# Recognizing a charged surface on a bacterial rhodanese domain

This site posed a problem of mixed chemistry. Acidic and basic side chains lay among small nonpolar patches on helices and loops, so a binder had to make up for the water it stripped from the charges while fitting the hydrocarbon between them. The target was a bacterial rhodanese domain-containing protein, and the binder was an antibody Fv. Every structure and effect described here came from a model that predicts and rates interfaces, and none was measured.

Target sequence: MAIVRLIEADILKTWLDNDEAIVIDVREPVEYEAEHIKGSHPIPLGELSESHLSIAHGKKIVLHCMLGKRGGAACTKLLDNNPKLDIYNLRGGICAWKEAGFPVEK

Starting Fv: VH: QVQLQQSGAELMKPGASVKISCKATGYTSTSFAMEWVKQRPGHGLEWIGEIYPGNGYINYNEKFKGKATFTADTSSNTAYMQLSSLTSEDSAVYYCARDDLYTDSPFAYWGQGTSVTVSS VL: DIKMTQSPSSMYASLGERVTITCKASQDVHSLVSWFQQKPGKSPKTLIYRAKFLEDGVPSRFSGSGSGQDYSLTISSLEYEDMGIYYCLQNESLSLTFGSGTKLEIK

The two are predicted to dock like this:
């Protein structure tokens, strides 16, 4: 079983401010349409594959969901197939992002 | 509203296998885990594991590896758990459960339970 | 695995009494704790998620609190329908674990 790296919301904010990471939102389309982290890429967990990660162009890749569970499942599946992937799961998902005071868009 | 309907009670002989179904209705996305839980009298709730039908990720509690096998049929929105090599220790009520989309709370919806009795 | 130590294992309480049930995690679970109620003869029902948020339809007399390793469920004024078994759960790790349960009996 691959070990999933976690990242806290405040560190992700710093990475995004410095253009050091991309974010993949693995939630359902209705969740993304209601609110999302600016610039995040909506790819539901059931559709996500390693080929989608090419958009990072060498940046860090952070997956997230609502509370972290789906993000963890997505990361684990990808890492089981390719253990060298440089990917993270956002601890506590978009809820932790909002609790840290960081903005979301519609 | 998600609703989970489980298959009926099973009376089994030692050494047999049993397969329990859990059909989801309402919002039926394959991106949410179906959880499986065991409850023996006097032993509380015990997490067996989970399956994510959309990407095929399965996560077993180590205690149940080799005992439980999860499958899913996305076309019918039905998850299955098979229990093999049954013993009296497998006599329990088994629940399926799923997260709530809007709150993402774990185990937000529970099936009605399936009683499995293994005669000795 | 993260162990959830739930206490007490059982208790008696009177109608209208304030009831508190606790869970201690073996490590920081970052408030990823849920609480469930199982009434006699019924499936479990989720009461609280993320340590402190009430599920829809849960009476406001229920509340959750805690952080780090220490979490509690409080019933501010016990009602007859609150009889049953209460469980905590952590979902911080990929290997989910329940507490052992608290049986709440009403005099």

Residues are numbered sequentially along each chain, without an antibody numbering scheme. H: and L: mark the binder's heavy and light chains, and residues without a prefix belong to the target. In each round, a script mutated the best design so far, the incumbent, and the variant was compared with it.

## The heavy-chain loops around Glu28 and Lys69

Round 1 combined H:Tyr57Phe in CDR-H2 with H:Asp99Gly, H:Leu101Asp and H:Asp104Glu in CDR-H3. H:Tyr57 had rested on Ala73 and Thr76, H:Asp99 had grazed Lys69, and H:Leu101 had lain against Glu28 and Glu31. H:Asp104 had touched Met66 and Leu67, hydrogen-bonded to the Leu67 backbone and formed a salt bridge with Arg70. Predicted affinity decreased sharply, and the model could not place the variant with confidence. A new carboxylate beside two glutamates was a plausible cause, although no mutation was isolated.

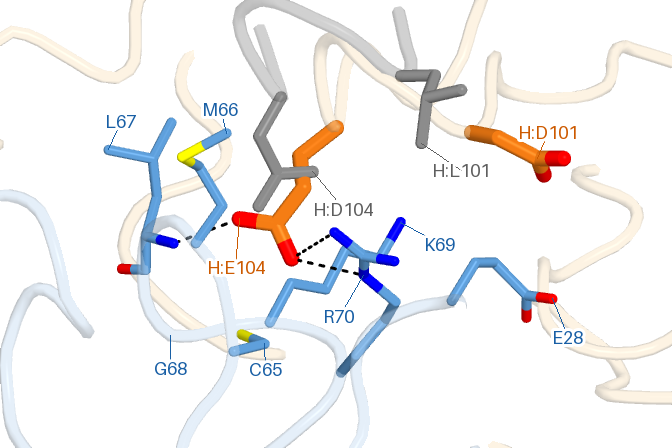
H:Asp104Glu and H:Leu101Asp near Glu28, Met66, Leu67 and Arg70, with old side chains in gray, new ones in orange and target residues in blue. Throughout, dashed lines are the polar contacts of just the one model drawn; the discussion ignores those that don't recur across predictions.

Round 2 tried H:Ser29Tyr in CDR-H1, where the serine had hydrogen-bonded to Glu28. Predicted affinity was essentially unchanged, and the starting design remained the incumbent. The tyrosine leaned on Glu28, while H:Ser31 gained a backbone hydrogen bond to that glutamate and lost its bond to the Gly46 backbone. These exchanges apparently balanced.

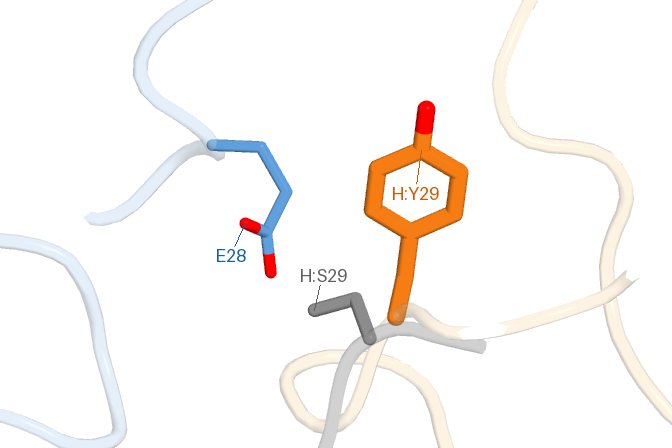
H:Ser29Tyr beside Glu28.

Round 3 brought together H:Tyr27Asp, H:Ser31Phe, H:Asp99Arg and L:Arg50Leu. H:Tyr27 and H:Ser31 had both hydrogen-bonded to Glu28, and the serine had also met Leu45 and the Gly46 backbone. H:Asp99 had brushed Lys69, while L:Arg50 had covered Leu67 and Cys95 and paired with Glu99. By the model, the variant was far less likely to bind, and it had no dependable pose. Two donors to Glu28 were gone and like charges had been placed near both Glu28 and Lys69, any of which could have contributed.

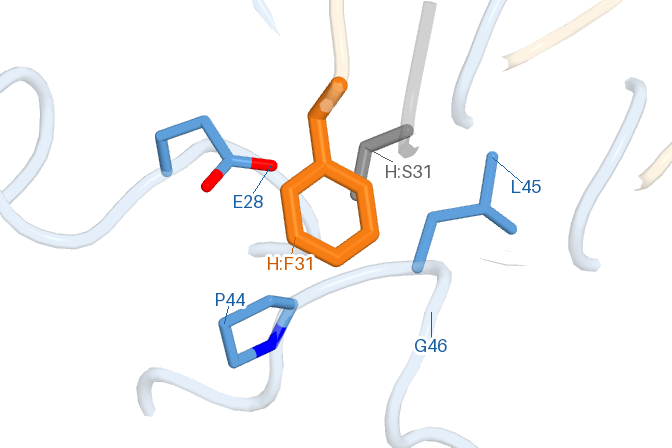
H:Ser31Phe with Glu28, Pro44, Leu45 and Gly46.

## The Ala73 helix and the Leu67 patch

Round 4 made the single mutation H:Tyr52Gln in CDR-H2, replacing a ring that had sat on Leu45 and Ala73. A large decrease in predicted affinity followed, with no reliable complex to inspect. A flexible, polar amide was probably a poor substitute for a broad ring on these nonpolar side chains.

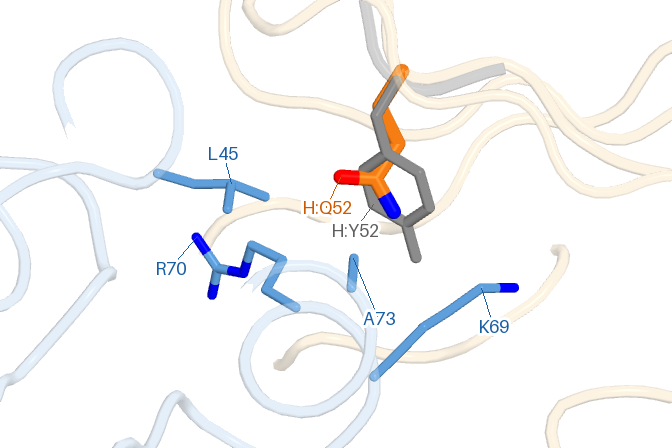
H:Tyr52Gln among Leu45, Lys69, Arg70 and Ala73.

Round 5 tested L:Arg50Tyr in CDR-L2. The arginine had lain across Leu67 and Cys95 and made a salt bridge to Glu99. The variant was about as likely to bind as the incumbent, by the model, and was not carried forward. Tyrosine preserved both packing contacts, and L:Lys52 took over the pairing with Glu99. The position thus seemed able to do without its charge, at least with a neighbor to supply one.

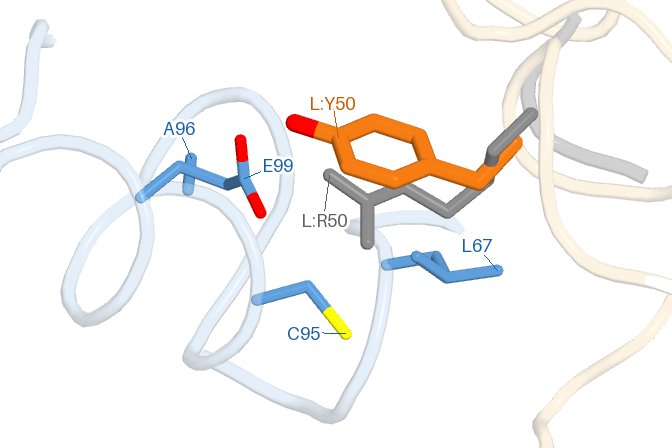
L:Arg50Tyr facing Leu67, Cys95, Ala96 and Glu99.

Round 6 introduced H:Gly54Ser, H:Asp99Tyr, H:Ser105Gly and L:Leu96Ile. H:Gly54 had only skimmed Gly46, H:Asp99 and L:Leu96 had been marginally in touch with Lys69, and H:Ser105 had lacked a steady partner. Predicted affinity fell steeply, and no convincing pose emerged. Such faint contacts did not explain the loss, though a bulky ring in place of an acid near Lys69, or an altered CDR-H3 shape, might have.

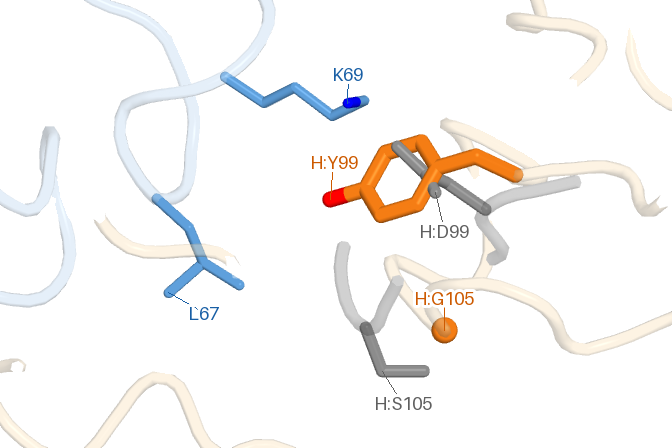
H:Asp99Tyr and H:Ser105Gly near Leu67 and Lys69.

In round 7, H:Tyr52Lys exchanged the ring on Leu45 and Ala73 for a long, cationic chain. The model judged binding much less likely and left the pose uncertain. Lysine lacked the ring's flat surface, and its charge would presumably have been unwelcome close to Lys69 and Arg70.

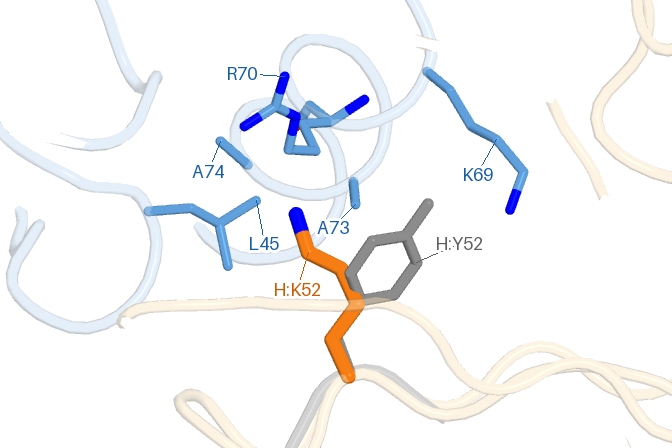
H:Tyr52Lys overlaid on the incumbent's pose, with Leu45, Lys69, Arg70 and Ala73.

Round 8 joined H:Glu35Tyr to L:Leu32Phe, L:Arg50Leu and L:Glu92Gln. H:Glu35 had formed a salt bridge with Lys69, and L:Glu92 another with Arg91. L:Leu32 had lightly touched Leu67, while L:Arg50 had contacted Leu67, Cys95 and Glu99. Predicted affinity decreased greatly, and the variant could not be positioned reliably. Removing several ion pairs together may have left target charges uncompensated, but their separate costs were unknown.

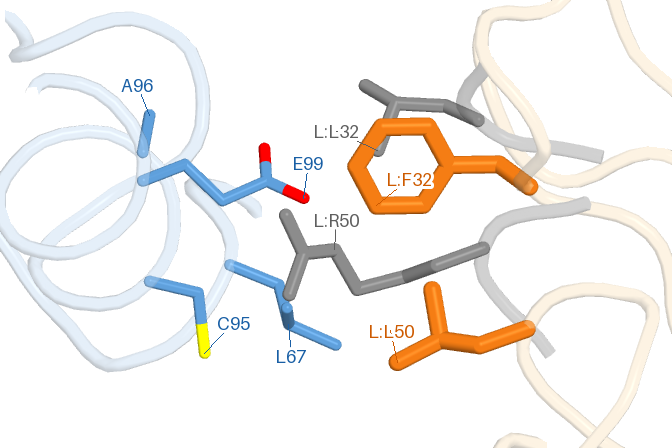
L:Arg50Leu and L:Leu32Phe near Leu67, Cys95, Ala96 and Glu99.

Round 9 put a small hydrophobic residue where the tyrosine had met Leu45 and Ala73, through H:Tyr52Val. This variant was far less likely to bind, by the model, and yielded no trustworthy complex. Nonpolar character alone was evidently insufficient, probably because the short, branched valine could not fill the ring's space.

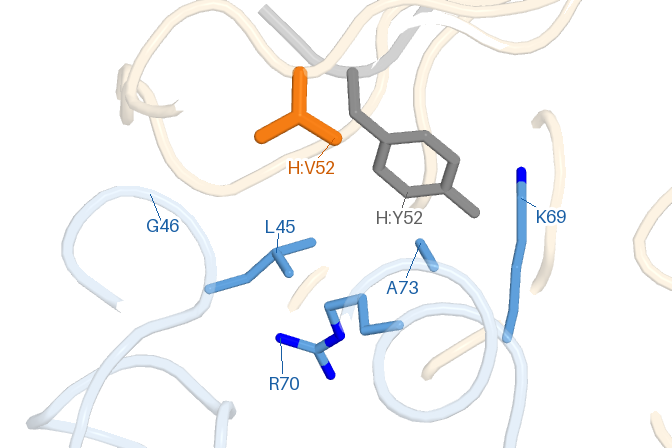
H:Tyr52Val with Leu45, Gly46, Lys69, Arg70 and Ala73.

## The polar contacts at Glu28, Arg70 and Arg91

Round 10 comprised H:Tyr27Val, H:Ser29Asn, H:Tyr52Leu and H:Tyr102Arg. H:Tyr27 and H:Ser29 had donated hydrogen bonds to Glu28, H:Tyr52 had covered Leu45 and Ala73, and H:Tyr102 had just reached Met66. Predicted affinity dropped far below the incumbent's, with no settled pose. The result fitted a need for a ring at position 52, although the accompanying mutations prevented a verdict on leucine itself.

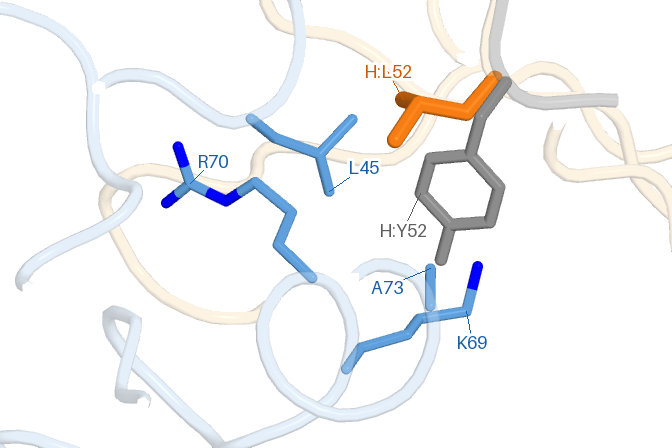
H:Tyr52Leu superimposed on the incumbent's pose, with Leu45, Lys69, Arg70 and Ala73.

Round 11 applied H:Tyr27Lys, H:Ser31Ala, H:Glu35Phe and H:Asp104Asn. The first two positions had hydrogen-bonded to Glu28, with H:Ser31 also meeting Leu45 and Gly46. H:Glu35 had paired with Lys69, and H:Asp104 with Arg70 while lying against Met66 and Leu67. Binding became much less likely, by the model, which found no confident arrangement. Asparagine kept aspartate's shape without its charge, and phenylalanine offered lysine no counter-ion, so weakened pairing with Lys69 and Arg70 was one reasonable explanation.

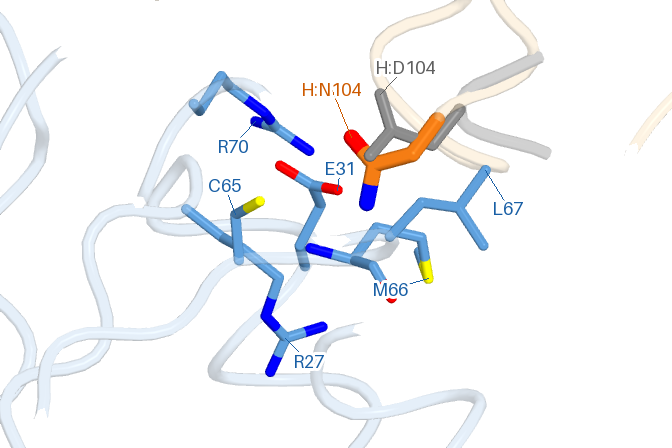
H:Asp104Asn laid onto the incumbent's pose, near Glu31, Met66, Leu67 and Arg70.

Round 12 tested L:His30Arg in CDR-L1, where the histidine had rested against Arg91 and hydrogen-bonded to it. Predicted affinity increased, and the variant became the incumbent. The new arginine lay against Arg91 despite their like charges, and L:Arg50 lost its salt bridge to Glu99. These contacts did not readily explain the gain. Guanidinium groups can stack, however, and the nearby L:Glu92 may have eased the repulsion.

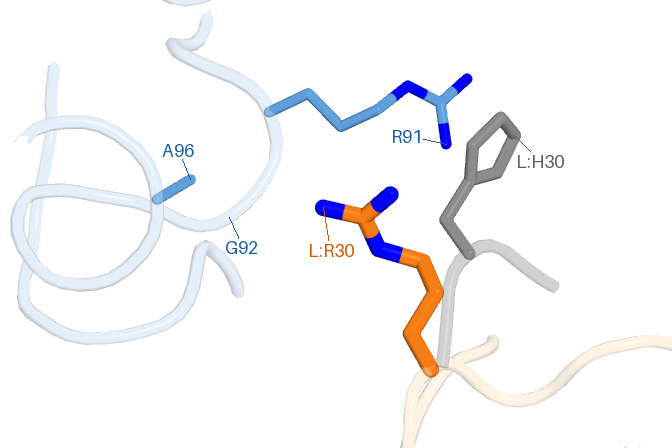
L:His30Arg beside Arg91, Gly92 and Ala96.

Round 13 added H:Ser31Arg, H:Tyr57Thr, H:Leu101Thr and L:Arg50Lys to this new incumbent. H:Ser31 had engaged Glu28, Leu45 and Gly46, and H:Tyr57 had covered Ala73 and Thr76. H:Leu101 had leaned on Glu28, and L:Arg50 on Leu67. The decrease in predicted affinity was large, and the pose became unreliable. Arginine may have been too big for the serine's niche, even beside an acid, while both threonines offered less packing surface than the residues they replaced.

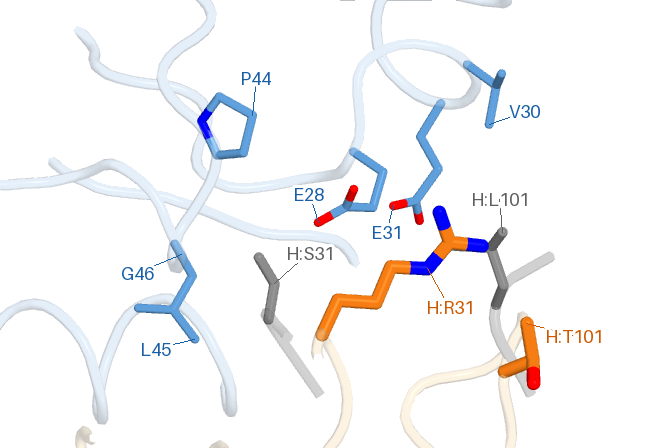
H:Ser31Arg and H:Leu101Thr near Glu28, Val30, Glu31, Leu45 and Gly46.

## The face from Leu45 to Lys77 and its edge at Glu28

Round 14 consisted of H:Gly56Asp, H:Tyr57Phe, L:Arg30Asn and L:Asn91His. H:Gly56 had grazed Lys77, H:Tyr57 had lain on Ala73 and Thr76, L:Arg30 had pressed against Arg91, and L:Asn91 had made no lasting contact. The variant was less likely to bind, by the model, and was set aside.

H:Phe57 kept the tyrosine's contacts and reached Lys77, but H:Asp56 only brushed that lysine and L:His91 found no partner. L:Asn30 scarcely touched Arg91 and Gly92. Elsewhere, H:Tyr52 gained a hydrogen bond to Lys69 and H:Asp104 one to the Leu67 backbone, while H:Asn55 left Leu45. Giving up the arginine that had helped in round 12 was a plausible, though unisolated, cause.

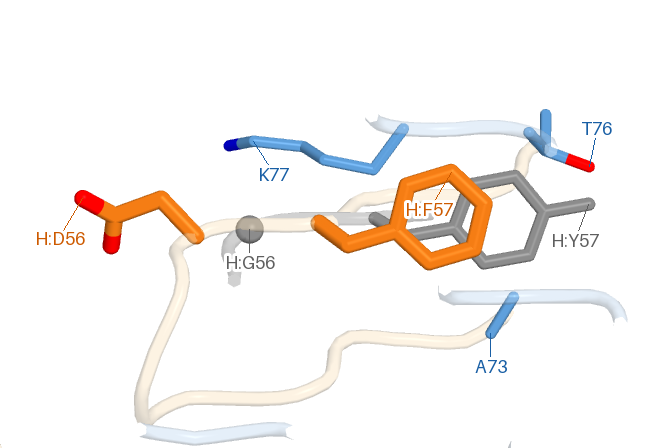
H:Tyr57Phe and H:Gly56Asp beside Ala73, Thr76 and Lys77.

Round 15 combined H:Tyr52Phe, H:Gly54Ala, H:Tyr57Phe and H:Pro106Gly. In the incumbent, H:Tyr52 had contacted Leu45, Lys69 and Ala73, and H:Tyr57 had contacted Ala73 and Thr76. H:Gly54 had skimmed Gly46, and H:Pro106 had lacked a steady contact. Predicted affinity rose, and all four mutations passed into a new incumbent.

H:Phe52 lay against Lys69, Arg70 and Ala73, while the methyl group of H:Ala54 met Leu45. H:Phe57 added Met1 to its partners, and H:Gly106 lightly touched Lys69. H:Ser31 gained packing against Glu28 but lost its bond to Gly46, and H:Asp99 lost a salt bridge it had made to Lys69 in the previous incumbent. Better nonpolar coverage may have outweighed those losses. No single mutation could be credited, and H:Tyr57Phe had also appeared in two losing combinations.

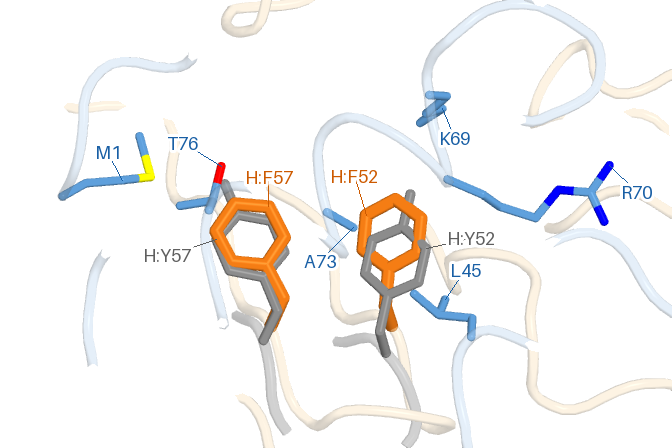
H:Tyr52Phe and H:Tyr57Phe with Met1, Leu45, Lys69, Arg70, Ala73 and Thr76.

Round 16 tried H:Ser29Lys, H:Ala33Trp, H:Ala54Leu and H:Phe57Gln. H:Ser29 and H:Ala33 had been in faint contact with Glu28 and Lys69, respectively. H:Ala54 had met Leu45, and H:Phe57 had covered Met1, Ala73 and Thr76. By the model, the variant was much less likely to bind, and no credible pose was found. Enlarging two alanines could have crowded the interface, while glutamine gave up an aromatic contact.

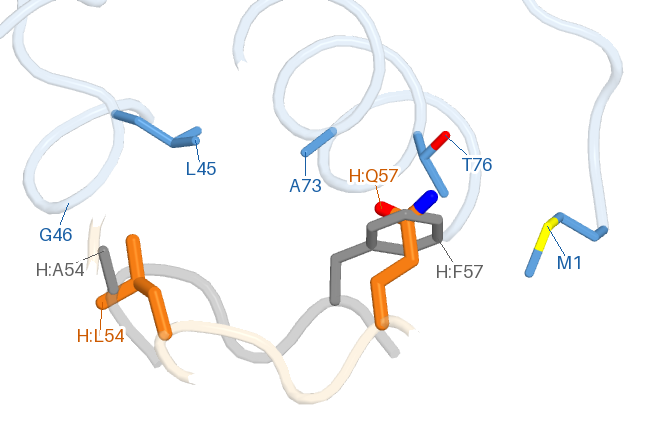
H:Phe57Gln and H:Ala54Leu near Met1, Leu45, Gly46, Ala73 and Thr76.

Round 17 made H:Ser29Thr, adding a methyl group to a residue that only brushed Glu28. Predicted affinity decreased, and the incumbent stood. The threonine made no steady target contact. H:Ser31 traded its hydrogen bond to Glu28 for one to Arg70, and H:Phe32 and H:Phe52 both came away from Arg70. H:Asp99 regained its salt bridge to Lys69, and H:Leu101 also met that lysine. Since tyrosine had been tolerated here in the starting design, branching next to the backbone seemed a likelier cause than size, perhaps by shifting CDR-H1.

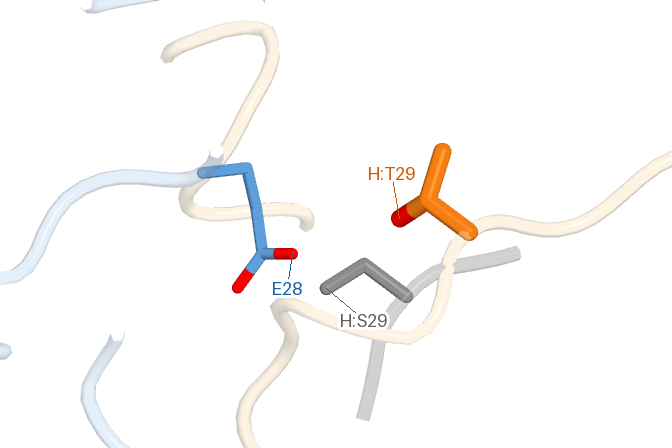
H:Ser29Thr beside Glu28.

## What the site asked of a binder

The best design was the round 15 variant, carrying L:His30Arg, H:Tyr52Phe, H:Gly54Ala, H:Tyr57Phe and H:Pro106Gly. Its interface was modelled with confidence, and its predicted affinity was far above that of the start.

Final Fv: VH: QVQLQQSGAELMKPGASVKISCKATGYTSTSFAMEWVKQRPGHGLEWIGEIFPANGFINYNEKFKGKATFTADTSSNTAYMQLSSLTSEDSAVYYCARDDLYTDSGFAYWGQGTSVTVSS VL: DIKMTQSPSSMYASLGERVTITCKASQDVRSLVSWFQQKPGKSPKTLIYRAKFLEDGVPSRFSGSGSGQDYSLTISSLEYEDMGIYYCLQNESLSLTFGSGTKLEIK

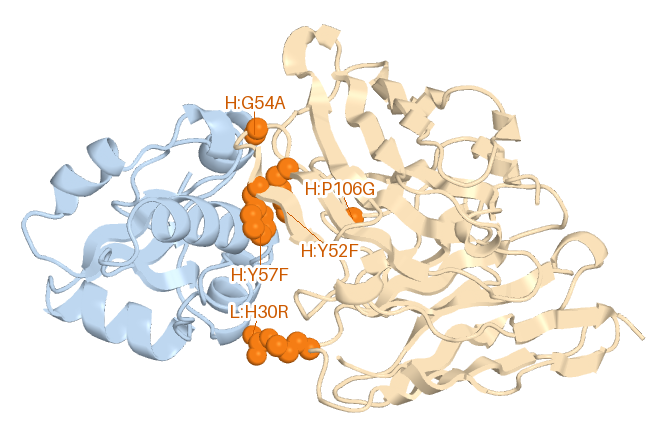
The final complex, with the target in pale blue, the binder in pale orange and side chains that differ from the start as orange spheres.

The predictions favored an aromatic ring at H:52, against Ala73 and the side chains of Lys69 and Arg70. The best design supported it with phenylalanine at H:57 over Met1, Ala73 and Thr76, a small alanine at H:54 on Leu45, and H:Asn55 hydrogen-bonded to Lys77 and the Ala73 backbone. H:Phe32 covered Arg70, H:Leu101 lay on Glu28 and Glu31, and L:Leu32 and L:Arg50 met Leu67.

The favored designs also kept acids opposite the target's bases: H:Glu35 and H:Glu50 at Lys69, H:Asp104 at Arg70, and L:Glu92 at Arg91. A small donor, H:Ser31, served Glu28, although the evidence for these polar residues came from modelled contacts and combined mutations. Arginine at L:30 was preferred to histidine despite facing Arg91, and the salt bridge from L:50 to Glu99 appeared dispensable.

The clearest things to avoid, according to the predictions, were glutamine, lysine or valine at H:52 and threonine at H:29. Combinations that removed the acids facing Lys69 and Arg70, put an acid near Glu28, or added bulk at H:31, H:33 or H:54 were also disfavored.